Researcher: The target is thiamine-phosphate synthase: MSFKFPRVYPILDASFLPASGRRAFLHDLGSALADAGVTLLEYRNKFGSDAEIRADAEALRAAMPEEQVKLILDDRADLVEGVGFDGVHVDAGDVPVREARRVVGSGRLVGTYAGGETLLPGVLDEPANYFAIGPVFSTTTKQTEKRPIGVEGVRRLRTQAGPEVVLTAAAGITLESAPRVIEAGATTVAAAAAIFTADDPAAEVRRWLQRLAEI

The starting binder is a nanobody, numbered sequentially along its chain: QVQLVESGGGLVQAGDSLRLSCAASGRTDGIAAMAWFRQAPGKEREFVAAITWINDTAYYADSVRGRFTISKDNAKNTVNLRMNSLKSEDTAIYYCAARDYDSSLGSSSDDDDFYWGQGTQVTVSS

A model of the two together, with the target as the first chain:
Amino acid sequence: MSFKFPRVYPILDASFLPASGRRAFLHDLGSALADAGVTLLEYRNKFGSDAEIRADAEALRAAMPEEQVKLILDDRADLVEGVGFDGVHVDAGDVPVREARRVVGSGRLVGTYAGGETLLPGVLDEPANYFAIGPVFSTTTKQTEKRPIGVEGVRRLRTQAGPEVVLTAAAGITLESAPRVIEAGATTVAAAAAIFTADDPAAEVRRWLQRLAEI
Amino acid sequence: QVQLVESGGGLVQAGDSLRLSCAASGRTDGIAAMAWFRQAPGKEREFVAAITWINDTAYYADSVRGRFTISKDNAKNTVNLRMNSLKSEDTAIYYCAARDYDSSLGSSSDDDDFYWGQGTQVTVSS
């Protein structure tokens, strides 16, 4: 297990995908993202049927080979093996994380939410590979009960977690703010709309990777 | 600061139709999808239907597929749920919900991913 976590973790939500022609769209998008240097990506589909999720995931896997890109499935640990994905991201809590680990096995990645103002009690002892923190900045709808923690919040959580824990900073991060978030101690920054609402998502993620390589 | 206002609930007979509406106001430029959920007495809240904001992709729970239709009116930022052939098991509080593009990795549960309306009661008598 020698995967090196990248600086950028794109979150591809199914709401960015067209209603028809999805397989071709995902083939082109996935290939462009892999060519841009993406090595870690999450596919997230909150409303799709099992059939839709499998079809999208299989198209992504075909476009983004496993020797090049680690693919993470949101929530659905039960589908990970069948679609050839490399891991799952699950809700916070000891039971969800342990169940995800049991289902995907020791060789796959498990991610979870680890906290905002402070780390959730005991979270770093859970059998996960990476720990999401945030929200770092405000989002449009502000559906979380948690206040944005900012760059200083990221710094505090890095201190609490120690130097070796993989911290994935999420929510409200832009190309302009991402360098400060990494400098504050995030291993990785996650982004959804900032990448996938751009005219050319692959060009946008290449800009992120280039900007964050300078740190 | 999204505000969701549901309307259209009420008491109807089995076999009737009903139309629910949900108007979104405030900061709506980041909405990724709007959805309807429902909660019957003594049961967990369950998904009913959703529509994605950019691409108008509609999703339905199996229990309502073919009977319910979700649609949106972009000019009014409104989502409608037309419910046909209503059954007594459709009796529930119906909640409008919205989610934005960036909500999920920074949250502790799926309920934190949505902004919820107050709900509207639908009662179907046999």

How does it sit?

Modeller: All structures and outcomes here are computed predictions, not assay results. The binder's Ala35, Phe47, Ala50, Tyr59 and Phe114 gather around the target's own Phe47. CDR2 also meets the target from Ser15 to Pro18. In CDR3, Leu105 reaches the target's strands at Ile11 and His89, while Asp113 forms a salt bridge with target Lys46. This design is the first baseline.

Researcher: What does Ser103→Ala do in the binder's CDR3?

Modeller: Ser103 has no lasting contact with the target, and the change is expected to make little difference. Alanine finds no partner either, so the hydroxyl seems dispensable.

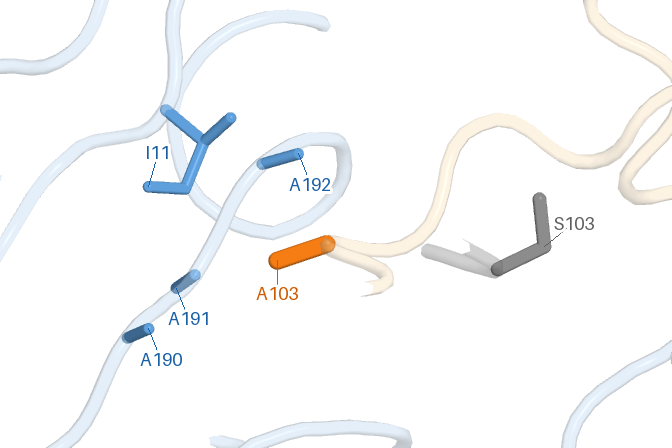
Ser103→Ala near target Ile11 and Ala190 to Ala192, with the old binder overlaid on the new pose, the old side chain gray, the new one orange and target residues blue. In every panel, a dashed line is a polar contact in that particular model; the text counts only contacts that most of the models share.

Researcher: And Tyr59→Phe, in CDR2?

Modeller: Tyr59 lies against target Phe47, Gly48 and Glu52, hydrogen-bonding to the glutamate. This change is expected to hurt. Phenylalanine keeps Phe47 and Gly48 but loses Glu52, suggesting that the hydroxyl matters, although the binder's Leu105 also moves off target Ile11 and His89.

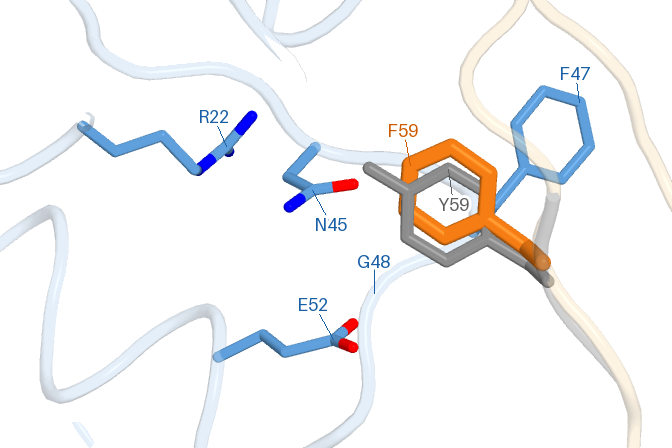
Tyr59→Phe beside target Phe47, Gly48 and Glu52.

Researcher: What about Ser108→Pro, in CDR3?

Modeller: Ser108 only grazes target Asp91, Ala92, Tyr113 and Lys146. The predicted effect is about neutral. Proline rests on Tyr113 and makes a backbone hydrogen bond with Ala92, but the binder's Tyr101 and Asp102 lose hydrogen bonds, which may cancel the gain.

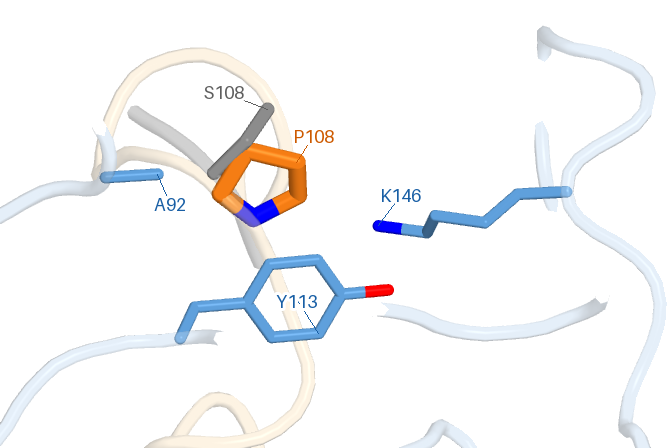
Ser108→Pro with target Ala92, Tyr113 and Lys146.

Researcher: How does Tyr101→Asp fare in the same loop?

Modeller: Tyr101 touches target Phe16 and Ala193, and its backbone hydrogen-bonds to Arg44. The variant is expected to bind about as well as the baseline. Aspartate still touches Phe16 and Ala193, with a backbone bond now to Ala193, so the ring appears unnecessary.

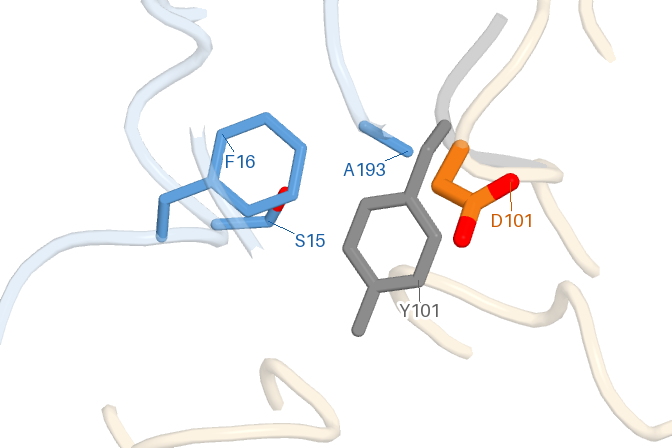
Tyr101→Asp near target Ser15, Phe16 and Ala193.

Researcher: What happens with Asp112→Tyr, further along CDR3?

Modeller: Asp112 sits near target Glu145, a like charge. Replacing it with tyrosine is expected to hurt. The ring meets target Lys146, but the binder's Asp100 and Asp102 lose hydrogen bonds to the target backbone, and Leu105 leaves Ile11. Disturbing the loop may cost more than relieving the repulsion gains.

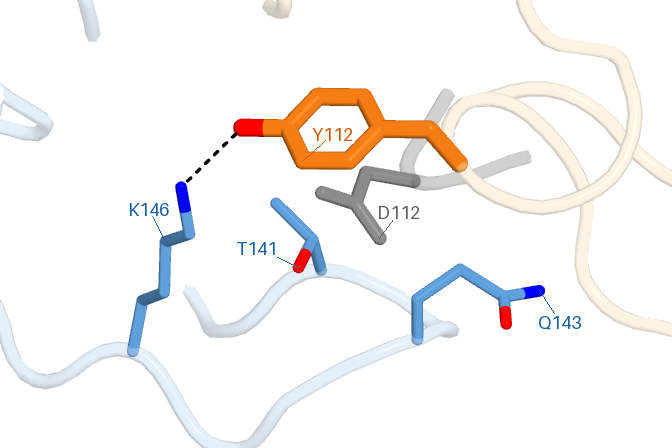
Asp112→Tyr with target Thr141, Gln143 and Lys146.

Researcher: And Ala50→Phe, in CDR2?

Modeller: Ala50 lies against target Phe47. Here the change is expected to hurt badly. The new ring still touches Phe47, but the binder's Ala35 no longer does. The alanine's small size probably leaves room that the target's ring needs.

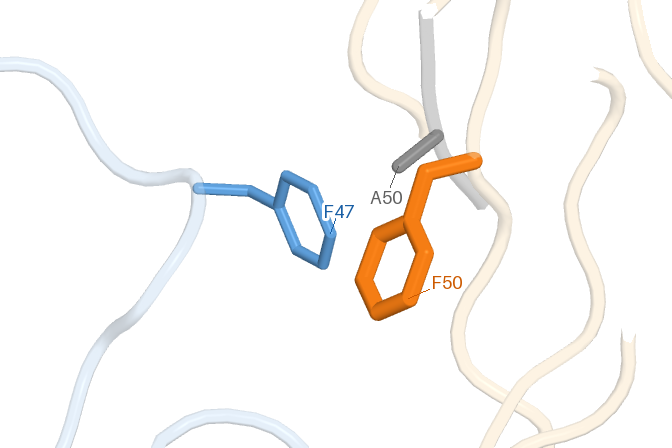
Ala50→Phe beside target Phe47.

Researcher: What does Asp112→Arg do?

Modeller: It puts a positive charge in place of the aspartate near target Glu145, and is expected to hurt. Arginine settles against target Tyr113 without forming a salt bridge to Glu145, while the binder's Leu105 leaves Ile11 and His89. As with tyrosine, a larger residue here seems to unsettle the loop.

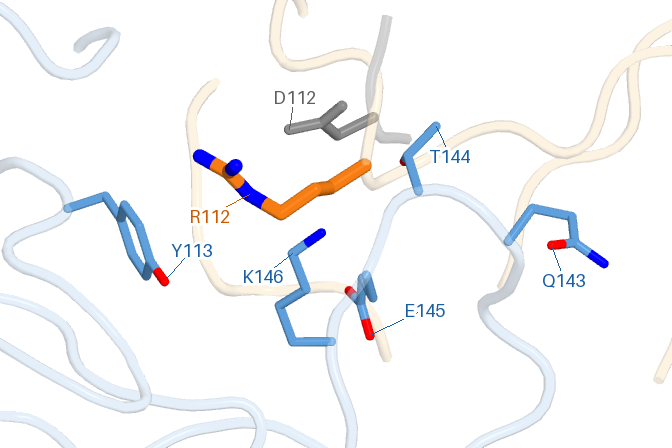
Asp112→Arg with target Tyr113, Glu145 and Lys146.

Researcher: What about Ser108→Thr?

Modeller: This adds a methyl group to the serine that skims the target around Ala92 and Tyr113. No real change in binding is expected. Threonine makes firmer contact with both, but as with proline, that seems to add little.

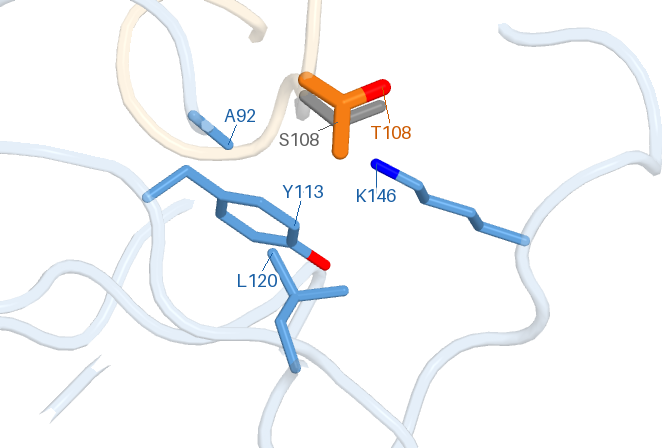
Ser108→Thr near target Ala92, Tyr113 and Lys146.

Researcher: How about Arg99→Tyr, in CDR3?

Modeller: Arg99 forms a salt bridge with target Asp13 and touches Lys46, while lying near the like-charged Arg44. The change is expected to help, and the variant becomes the baseline. Tyrosine hydrogen-bonds to both Asp13 and Arg44 and stays against Lys46. Its neutral hydroxyl can donate and accept hydrogen bonds, which probably suits these mixed charges better than a positive group does.

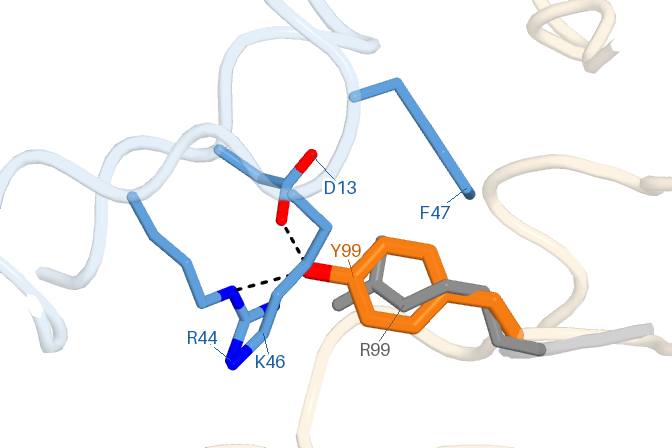
Arg99→Tyr among target Asp13, Arg44, Lys46 and Phe47.

Researcher: With Tyr99 in place, what does Ala35→Trp do in CDR1?

Modeller: Ala35 also borders target Phe47. Tryptophan is expected to hurt a great deal. It touches target Lys46 and Phe47, but the binder shifts position, and its framework Phe47 loses the target's Phe47. Crowding is the likely cause, as at position 50.

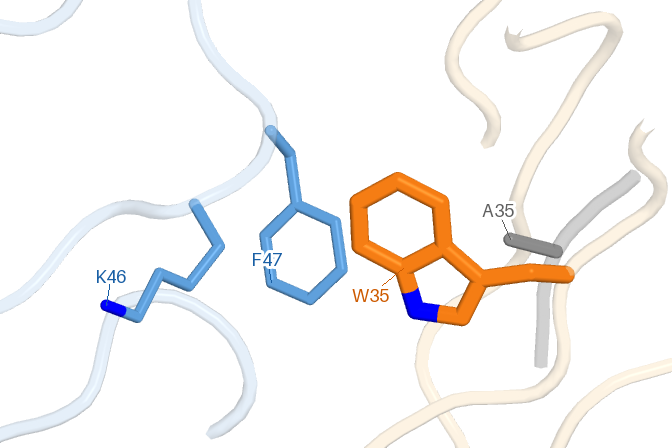
Ala35→Trp beside target Lys46 and Phe47.

Researcher: And Thr52→Asn, in CDR2?

Modeller: Thr52 rests against target Ser15. Predicted binding stays roughly level. Asparagine hydrogen-bonds to the Ser15 backbone, but the binder's Asp100 loses its hydrogen bond to target Thr141, so gains and losses may balance.

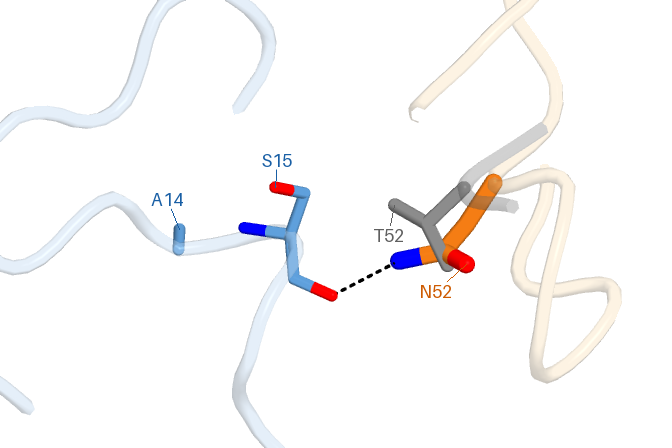
Thr52→Asn near target Ala14 and Ser15.

Researcher: What about Asp102→Tyr, in CDR3?

Modeller: In the current baseline, Asp102 touches target Ala171. This variant is expected to hurt binding. Tyrosine meets target Thr140 and Ala193 instead, and the binder's Asp112 gains a salt bridge with Lys146. Those contacts do not explain the decline.

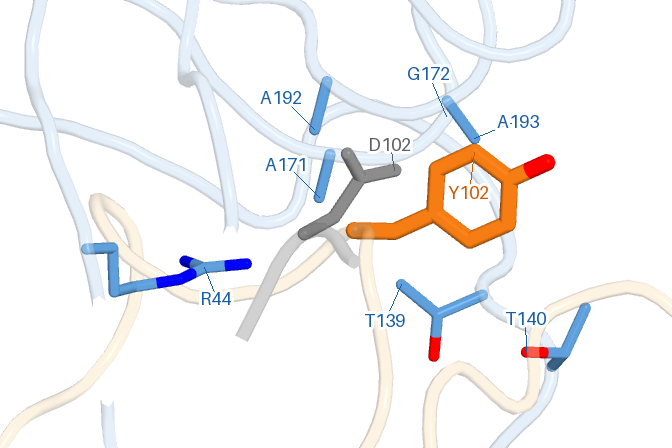
Asp102→Tyr with target Thr140, Ala171 and Ala193.

Researcher: What does Gly106→Asp do in that loop?

Modeller: Gly106 only brushes target Tyr113 and Lys142. The change is expected neither to help nor to hurt. Aspartate reaches target Gly134 and Pro135, and its backbone hydrogen-bonds to Lys146. There seems to be room for a side chain, but placing a charge against nonpolar residues may offset the added contact.

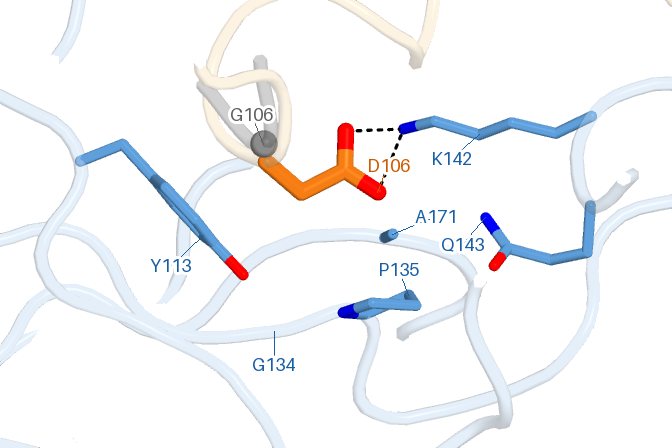
Gly106→Asp near target Tyr113, Gly134, Pro135 and Lys142.

Researcher: And Gly106→Leu?

Modeller: That replaces the same glycine, loosely beside target Tyr113 and Lys142. Leucine is expected to help, and this variant becomes the baseline. It nestles among target Tyr113, Ala132, Ile133, Gly134, Pro135 and Ala170, while the binder's Leu105 gains Tyr9 and Ala132 and gives up Ala170. Leucine makes the same backbone bond to Lys146 as aspartate, so the benefit probably comes from filling a hydrophobic pocket.

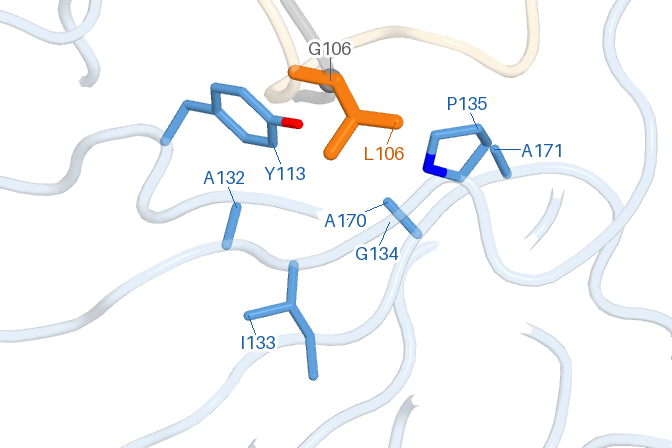
Gly106→Leu among target Tyr113, Ala132 to Pro135 and Ala170.

Researcher: Which design comes out best overall?

Modeller: The one carrying Arg99→Tyr and Gly106→Leu. It is predicted to bind far better than the start, with a confidently modelled interface: QVQLVESGGGLVQAGDSLRLSCAASGRTDGIAAMAWFRQAPGKEREFVAAITWINDTAYYADSVRGRFTISKDNAKNTVNLRMNSLKSEDTAIYYCAAYDYDSSLLSSSDDDDFYWGQGTQVTVSS

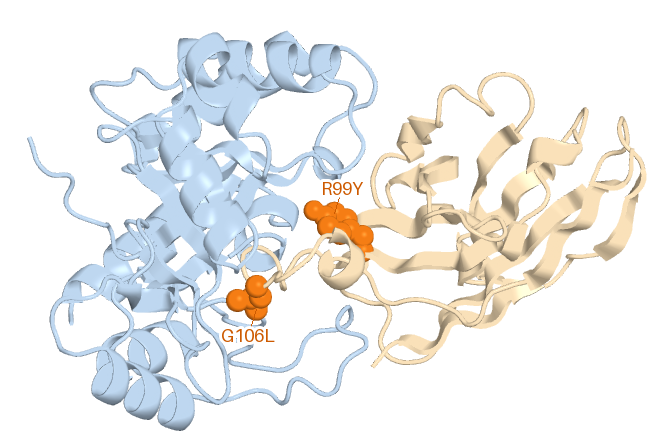
The final complex, with the target pale blue, the binder pale orange and the side chains of Arg99→Tyr and Gly106→Leu as orange spheres.

Researcher: What does this target want from a binder?

Modeller: The predictions favor hydrophobic side chains at binder positions 105 and 106, with leucines covering the target's Tyr9, Ile11, Tyr113 and Ala132 to Pro135. At 99, they favor a neutral tyrosine linking target Asp13 and Arg44. Around target Phe47, they favor small residues at 35 and 50, alongside the binder's aromatic Phe47, Tyr59 and Phe114, with Tyr59 keeping its hydroxyl for target Glu52. The binder's Asp112 and Asp113 pair with target Lys146 and Lys46 in the final model.

Binder positions 52, 101, 103 and 108 tolerate the changes tried, with no clear gain. The predictions argue against tyrosine at 102, tyrosine or arginine at 112, and above all, bulky rings at 35 or 50.